The target is ACR from Syntrophorhabdus.

Target sequence: MVGKGTAQKRLAVMLLWMLALSTFLHLPDCHAGTIVFYDTKGLERCKFVTELAVTESQHARGLMHRVSLRDDTGMLFIFNNEELRHFWMRNTLIPLDLVFIDSQRIVVSVHCDARPLDESAITSRFPARYVLEINAGLVSKCGIGSGMRVRFDNLPQ

Starting minibinder: DEEARLRDRAQNIRQIIADLEAQLRQADPGDRRMRRKIRKLIRALKRILDETKAKLRRVQAQQ

In silico complex, binder last:
């Protein structure tokens, strides 16, 4: 009687346990990334929890229509290639700082105090693969500038 | 065309203000932090709208 546990039955039980373990340890689908900035001496300056924009539609939307953004959060735009980036503040209601980061995870330029609803182009000045948007003033507060090293945690591969 | 662009900008800002005013009317009266943020944002947008309208009038006067 006990030997009726076929390979299918044991696989089904293992799959149920793996699903239960997965749901028990599962983080929400709106996965937050983390970005950390280091000065040229290697000291940590600032850390942000980021929403990720990875698709073209997410890139186009960005932080449009947001009424607020926490100072310890931001949006990290992830592109498939390293190119000159052109951003704008169309439909963007909160003032932002933009940080442009190359494929080697080095800050290449910043744009401070992007004005709400300003449709003028903001350029990276240098090719960038990643762009961080955070509340205006935080680049200055954190001392973020060209040449700083950046680490990403929990990014999708 | 600069004049058309400024007209469209002003119209878009008016729509955003109207949407925020609607959100404020529907917001929980007890959520004072969110209501304050929305009111502050509406004030800032009205200033941007006034600046846009002033620029539009200058462009119209040059024609």
């Amino acid at each position: 009687m006990v030997g009726k546990g076929t390979a299918q039955k044991r696989l089904a039980v293992m799959l149920l346990w793996m699903l239960a373990l997965s749901t028990f340890l599962h983080l929400p689908d709106c996965h937050a990334g983390t970005i950390v900035f280091y000065d040229t001496k290697g000291l940590e300056r600032c850390k942000f929890v980021t929403e990720l924009a990875v698709t073209e539609s997410q890139h186009a939307r960005g932080l449009m229509h947001r009424v607020s953004l926490r100072d310890d959060t931001g949006m990290l735009f992830i592109f498939n290639n390293e190119e000159l980036r052109h951003f704008w503040m169309r439909n963007t209601l909160i003032p932002l700082d933009l940080v442009f980061i190359d494929s080697q995870r080095i800050v290449v330029s910043v744009h401070c105090d992007a004005r709400p609803l300003d449709e003028s182009a903001i350029t990276s000045r240098f090719p960038a693969r990643y762009v961080l948007e955070i509340n205006a003033g935080l680049v200055s507060k954190c001392g973020i500038g060209s040449g700083m090293r950046v680490r990403f945690d929990n990014l999708p591969q | 065309d600069e004049e058309a662009r400024l007209r469209d900008r002003a119209q878009n800002i008016r729509q955003i203000i109207a949407d925020l005013e609607a959100q404020l009317r529907q917001a929980d009266p007890g959520d004072r932090r969110m209501r304050r943020k929305i009111r502050k944002l509406i004030r800032a947008l009205k200033r941007i709208l006034d600046e846009t309208k002033a620029k539009l009038r200058r462009v119209q006067a040059q024609q």

All structures and effects on binding described here are computed predictions that have not been tested in the lab.

## Trial 1: R9S

R9, on the binder's first helix, hydrogen-bonds to the backbone of target L117. R9S shortens it to a small polar side chain.

The variant ranks about the same as the starting design, which remains the baseline. S9 makes no steady contact with the target, suggesting that this hydrogen bond is dispensable.

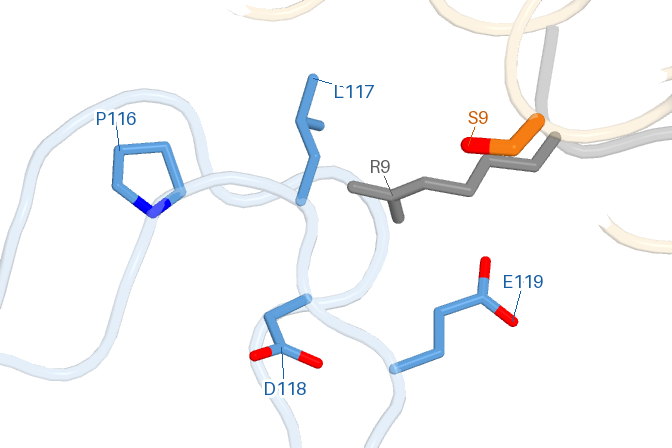
R9S, with the old side chain in gray, the new one in orange, and target P116, L117, D118 and E119 in blue. The close-ups each come from a single predicted structure, whose polar contacts are dashed; the text goes by what most predictions agree on, which may be fewer bonds.

## Trial 2: K37H

On the binder's second helix, K37 rests against target S68. K37H replaces its flexible chain with a compact ring.

The prediction is essentially unchanged, and lysine stays. H37 hydrogen-bonds to the backbone of target V67, apparently an even trade for the old contact.

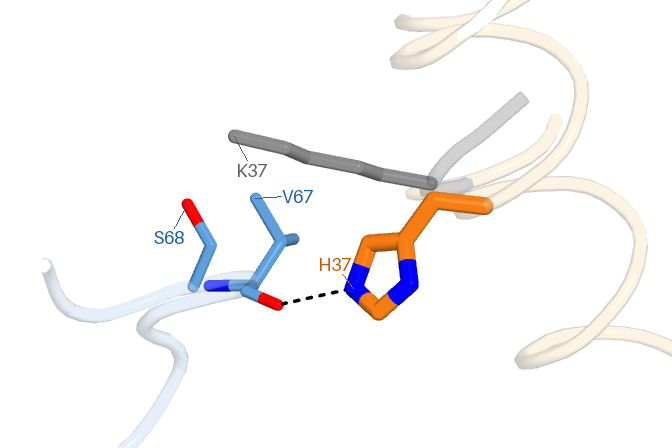
K37H beside target V67 and S68.

## Trial 3: R9A

R9A leaves only a methyl group where the binder's arginine reaches the backbone of target L117.

This variant ranks worse and is dropped. It has no reliably predicted placement on the target. The lost hydrogen bond alone cannot explain that, since serine loses it too. The position may prefer a polar side chain.

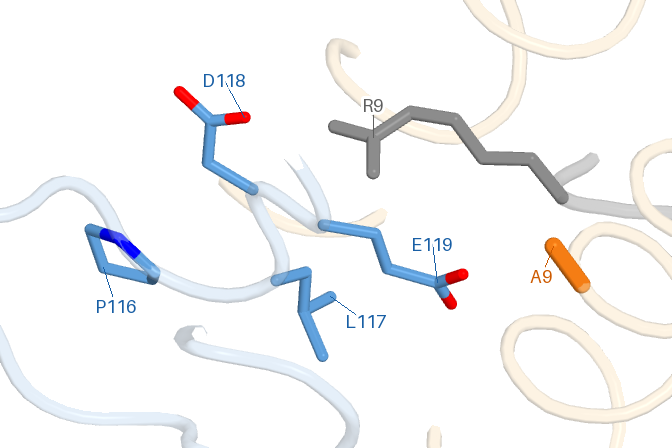
R9A near target P116, L117, D118 and E119.

## Trial 4: R9K + L20Y

R9K keeps a positive charge on the binder residue that bonds to target L117. L20Y adds an aromatic ring farther along the first helix, where leucine only grazes target V67 and L93.

The pair comes out behind the baseline and is not kept. The modeled binding arrangement is uncertain. Tyrosine may be too bulky here, but this trial cannot separate the two edits.

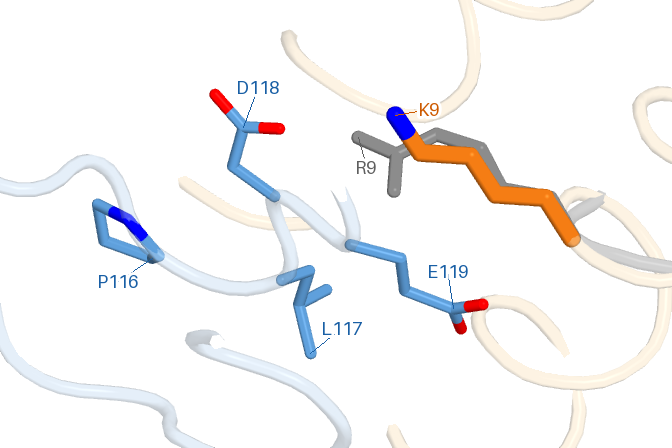
R9K near target P116, L117, D118 and E119, with the variant overlaid on the earlier design's pose.

## Trial 5: L45I

Binder L45, on the second helix, sits against target L117. L45I keeps the side chain's size and hydrophobicity while moving its branch closer to the backbone.

It ranks far better and becomes the baseline. I45 touches both L93 and L117 on the target, and binder I16 now reaches L117 too. The likely gain is in shape: the same atoms, rearranged, seem to let both helices fit against the two target leucines.

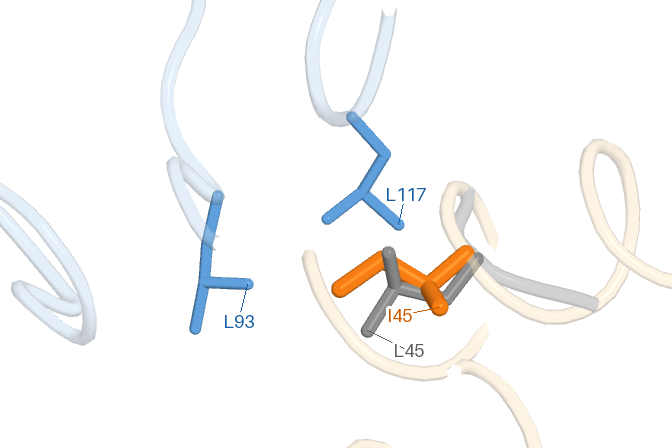
L45I with target L93 and L117.

## Trial 6: R9W

R9W puts a large, rigid indole in place of the binder arginine that hydrogen-bonds to the backbone of target L117.

The variant falls far behind in the prediction, so R9 stays. No dependable binding arrangement emerges. Tryptophan may be a poor match for the polar stretch of target D118, E119 and S120 nearby.

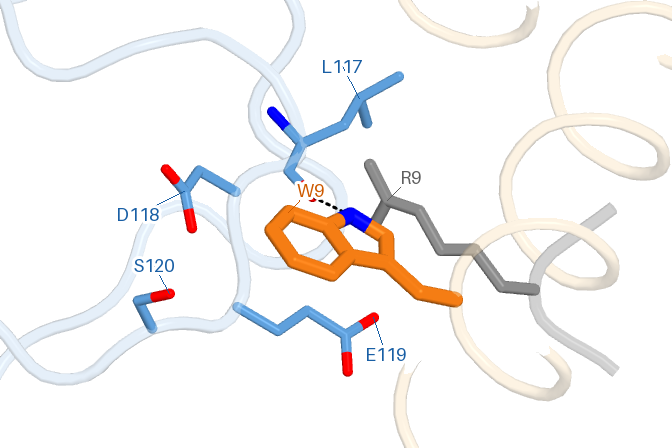
R9W alongside target L117, D118, E119 and S120.

## Trial 7: L41E

L41, on the binder's second helix, nestles against target V67 and L93. L41E gives this position a negative charge.

It ranks far worse and is discarded. The binder's placement becomes uncertain, plausibly because burying a carboxylate against two hydrophobic side chains strips away its water without offering a polar partner.

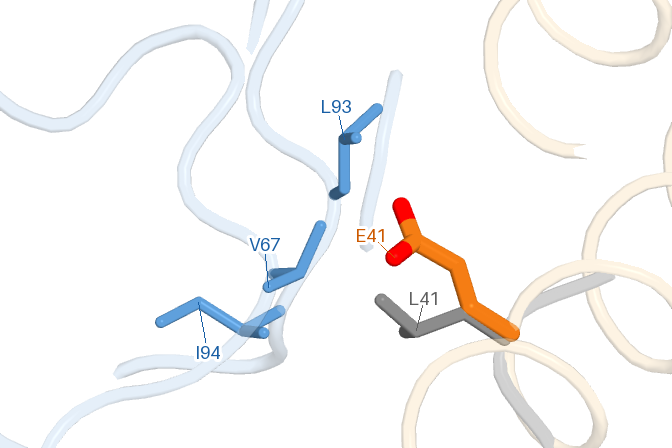
L41E near target V67, L93 and I94, with the variant superimposed on the earlier design's pose.

## Trial 8: L41Y

L41Y swaps the same binder leucine, which touches target V67 and L93, for an uncharged aromatic residue.

Tyrosine also comes out far behind, and the baseline holds. There is no trustworthy model of its contacts, but the long, rigid ring and its hydroxyl probably fit poorly in a space suited to an aliphatic chain.

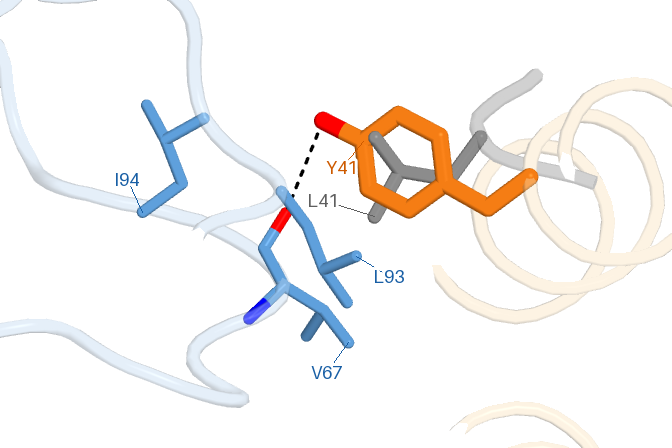
L41Y with target V67, L93 and I94.

## Trial 9: L41M

L41M offers target V67 and L93 a flexible, unbranched hydrophobic chain in place of the binder's leucine.

The result is roughly a tie, so L41 remains. M41 keeps both contacts. Elsewhere, binder R9 gains a salt bridge to target E119, while binder I16 loses target L117 and binder I48 loses target P116. Methionine seems to supply suitable chemistry, and the other shifts may cancel out.

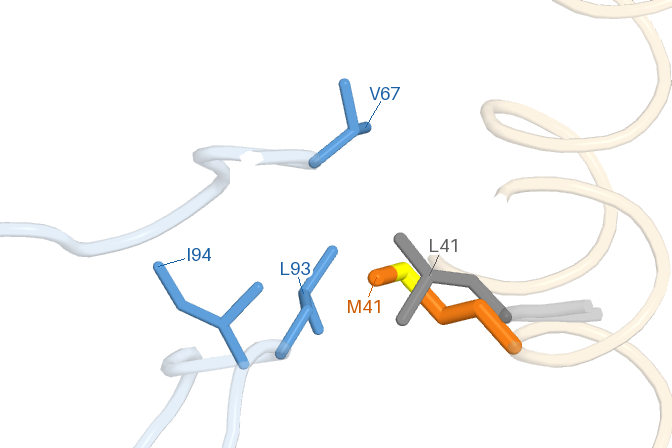
L41M beside target V67, L93 and I94.

## Trial 10: I16T

From the first helix, binder I16 contacts target L93 and L117. I16T keeps a branched shape but makes it smaller and more polar.

The design ranks far worse, and the edit is dropped. T16 still touches L117 but no longer L93. Binder L20 also loses target L93, and binder N12 loses its hydrogen bond to target N91. Isoleucine's hydrophobic bulk probably helps seat this whole stretch of helix.

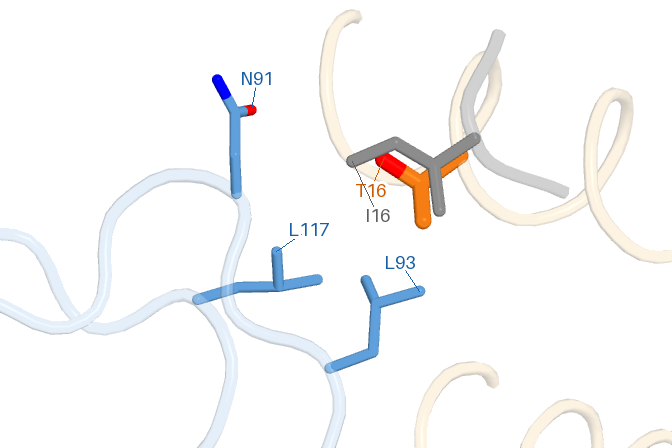
I16T with target N91, L93 and L117.

## Trial 11: D19N + E51D

D19N removes a negative charge from a first-helix binder residue with no steady target contact. E51D shortens a second-helix residue that forms a salt bridge with target R115.

Together they come out ahead, and both enter the baseline. Neither new residue consistently touches the target, so the salt bridge is gone. Target L117 gains a contact with binder I48 and loses one with binder I16. These shifts do not clearly explain the improvement, and neither edit can be credited alone.

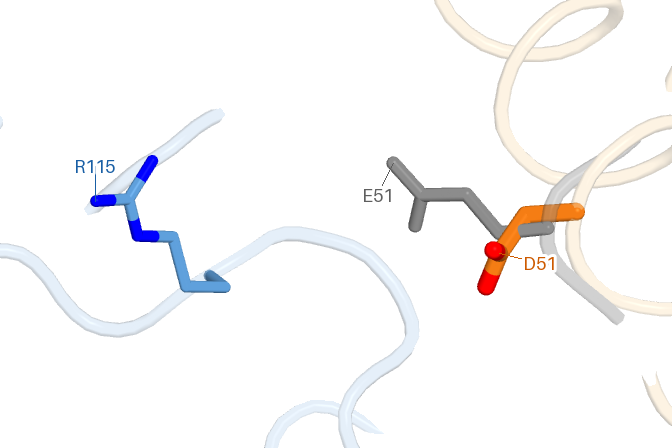
E51D and target R115.

## Trial 12: R9K

Binder R9 still hydrogen-bonds to the backbone of target L117. R9K, this time on its own, substitutes another long, positive side chain.

The ranking hardly moves, and arginine is retained. K9 makes the same backbone bond, so lysine looks like a fair substitute. That casts suspicion on L20Y in trial 4, although the baseline has changed since then.

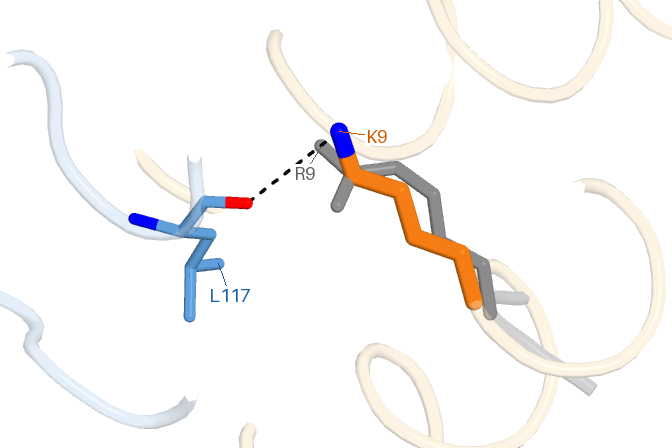
R9K next to target L117.

## Trial 13: L41V

L41V trims a carbon from the binder leucine lying against target V67 and L93, and moves its branch next to the backbone.

Valine ranks better and is carried forward. It keeps both contacts, although binder N12 loses its hydrogen bond to target N91. A more compact hydrophobic group may let the helix settle more comfortably against this patch.

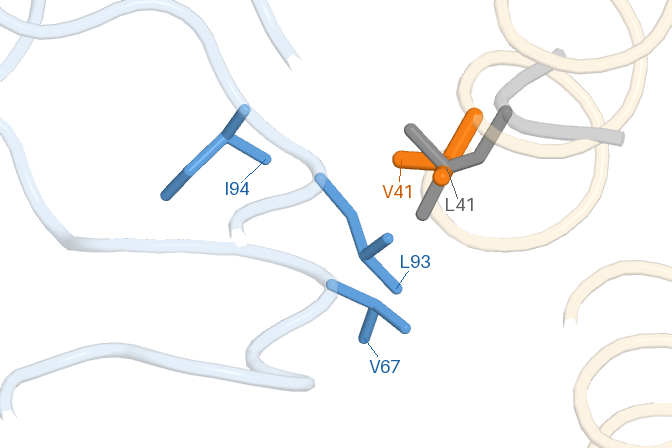
L41V among target V67, L93 and I94.

## Trial 14: L20K + V41P

In the baseline, binder L20 leans on target L93, and binder V41 on target V67 and L93. L20K + V41P introduces a charge at the first site and a proline at the second.

The pair lands far behind, and neither edit is kept. The binder has no reliable modeled position. Proline could distort the second helix, and lysine could disrupt hydrophobic packing; either or both may be responsible.

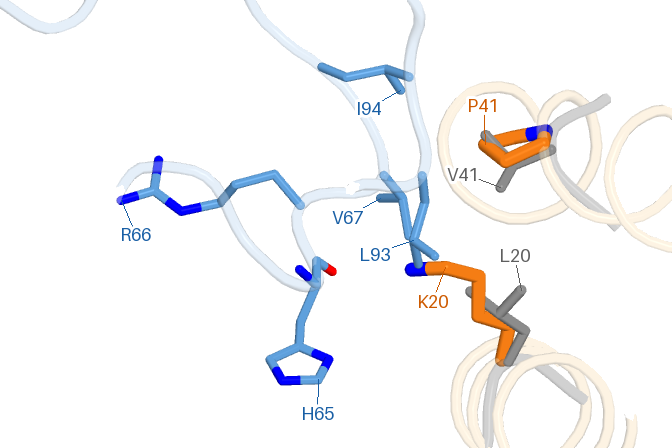
L20K + V41P near target H65, R66, V67, L93 and I94, with the variant overlaid on the earlier design's pose.

## Trial 15: V41A

V41A reduces the binder valine that spans target V67 and L93 to a single methyl group.

Alanine ranks far worse, leaving valine in place. A41 touches V67 but no longer reaches L93. There appears to be a lower limit on size here: the side chain must be large enough to meet both target residues.

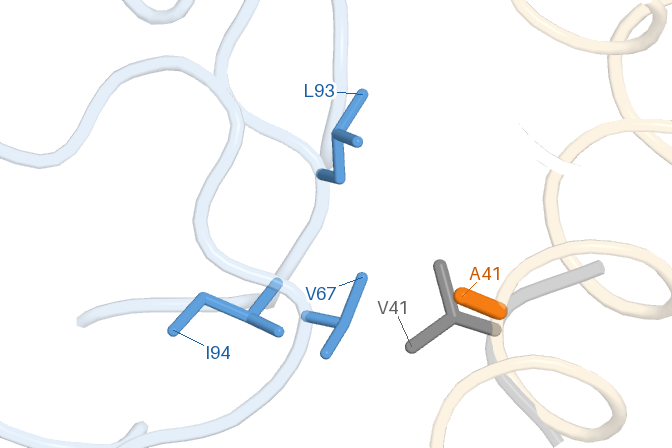
V41A with target V67, L93 and I94.

## Trial 16: K37A

Binder K37 still lies against target S68. K37A removes its charge and most of its length.

The edit comes out ahead in the prediction and joins the baseline. A37 only brushes target V67 and S68, so added contact is an unlikely explanation. Alanine may stabilize the helix, or relieve crowding that both lysine and histidine cause.

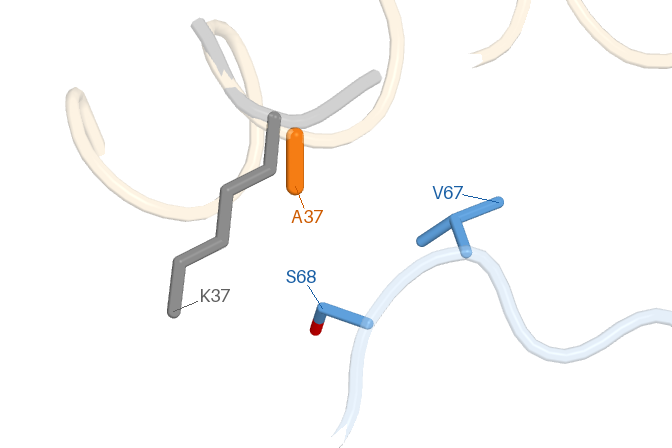
K37A near target V67 and S68.

## Trial 17: I13Y + I38L

I13Y enlarges a first-helix binder residue that now makes only glancing contact with target L117. I38L shifts the branch of a second-helix residue resting on target V67.

This combination ranks far worse and is set aside. Its placement is too uncertain to read contacts from. Tyrosine might crowd L117, or leucine might fit V67 less well, but the effects cannot be separated.

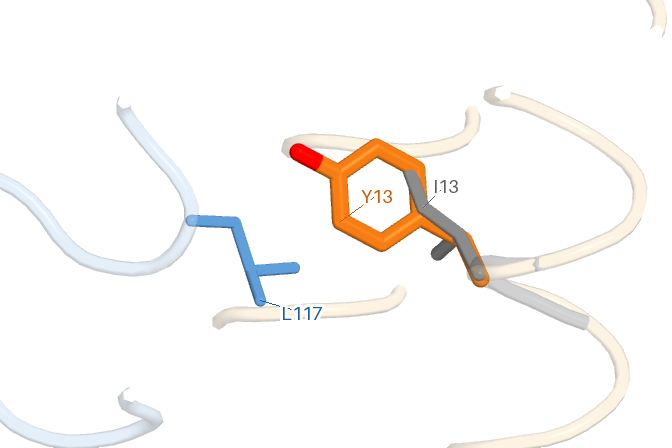
I13Y beside target L117, with the variant superimposed on the earlier design's pose.

## Trial 18: I48K

Binder I48, on the second helix, sits against the ring of target P116. I48K replaces it with a flexible, positively charged side chain.

The variant comes out far behind, so isoleucine stays. K48 only skims target R115 and P116. The likely cost is lost hydrophobic packing, perhaps compounded by repulsion from R115.

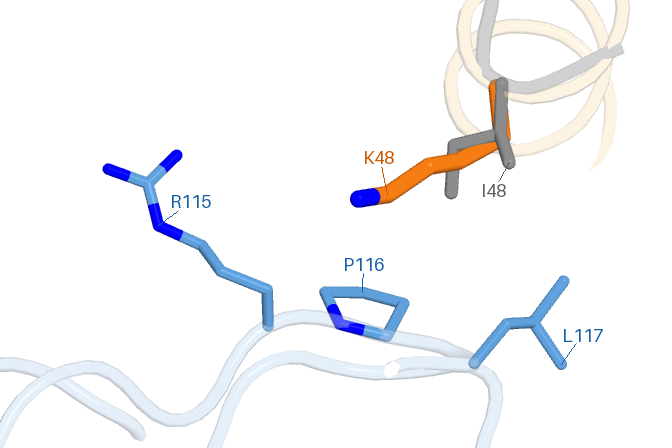
I48K with target R115, P116 and L117.

## The best design

The best design carries D19N + K37A + L41V + L45I + E51D. It ranks far better than the starting minibinder, and its interface is predicted with confidence.

Final sequence: DEEARLRDRAQNIRQIIANLEAQLRQADPGDRRMRRAIRKVIRAIKRILDDTKAKLRRVQAQQ

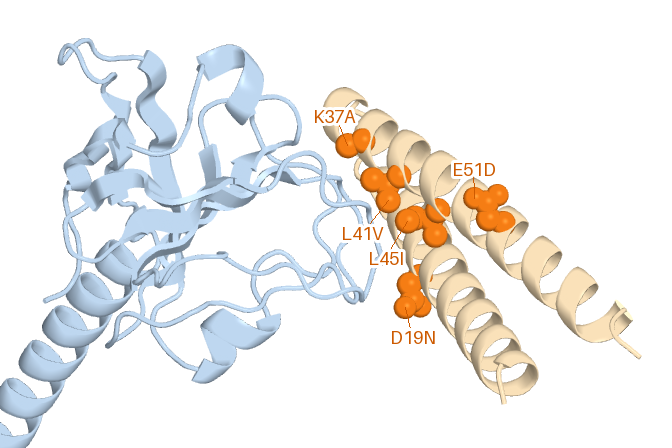
The whole final complex, with the target in pale blue, the binder in pale orange and the side chains that differ from the start as orange spheres.

## What this target wants

The predictions favor a binder that presents closely fitted aliphatic side chains to the target's loop residues V67, L93, P116 and L117. On the binder's first helix, I16 contacts target L93 and L117, and L20 adds to the packing on L93. On the second, binder I38 meets target V67, V41 spans target V67 and L93, I45 spans target L93 and L117, and I48 covers target P116.

Shape matters within that hydrophobic face. Isoleucine is strongly favored over leucine at binder position 45. Position 41 does best with valine and tolerates leucine or methionine, while alanine, tyrosine and glutamate rank far worse. Positions 16 and 48 favor isoleucine over the polar or charged replacements tried.

Polar contacts appear to matter less to predicted binding. Binder position 9 bonds to the backbone of target L117 with arginine or lysine, yet serine does about as well without that bond; alanine and tryptophan are disfavored there. Position 37 prefers a small alanine, and the design improves even as it gives up polar contacts with target N91 and R115. The predictions argue against putting charge into the hydrophobic face, forcing a bulky ring into its center, or shrinking a side chain until it no longer reaches target L93.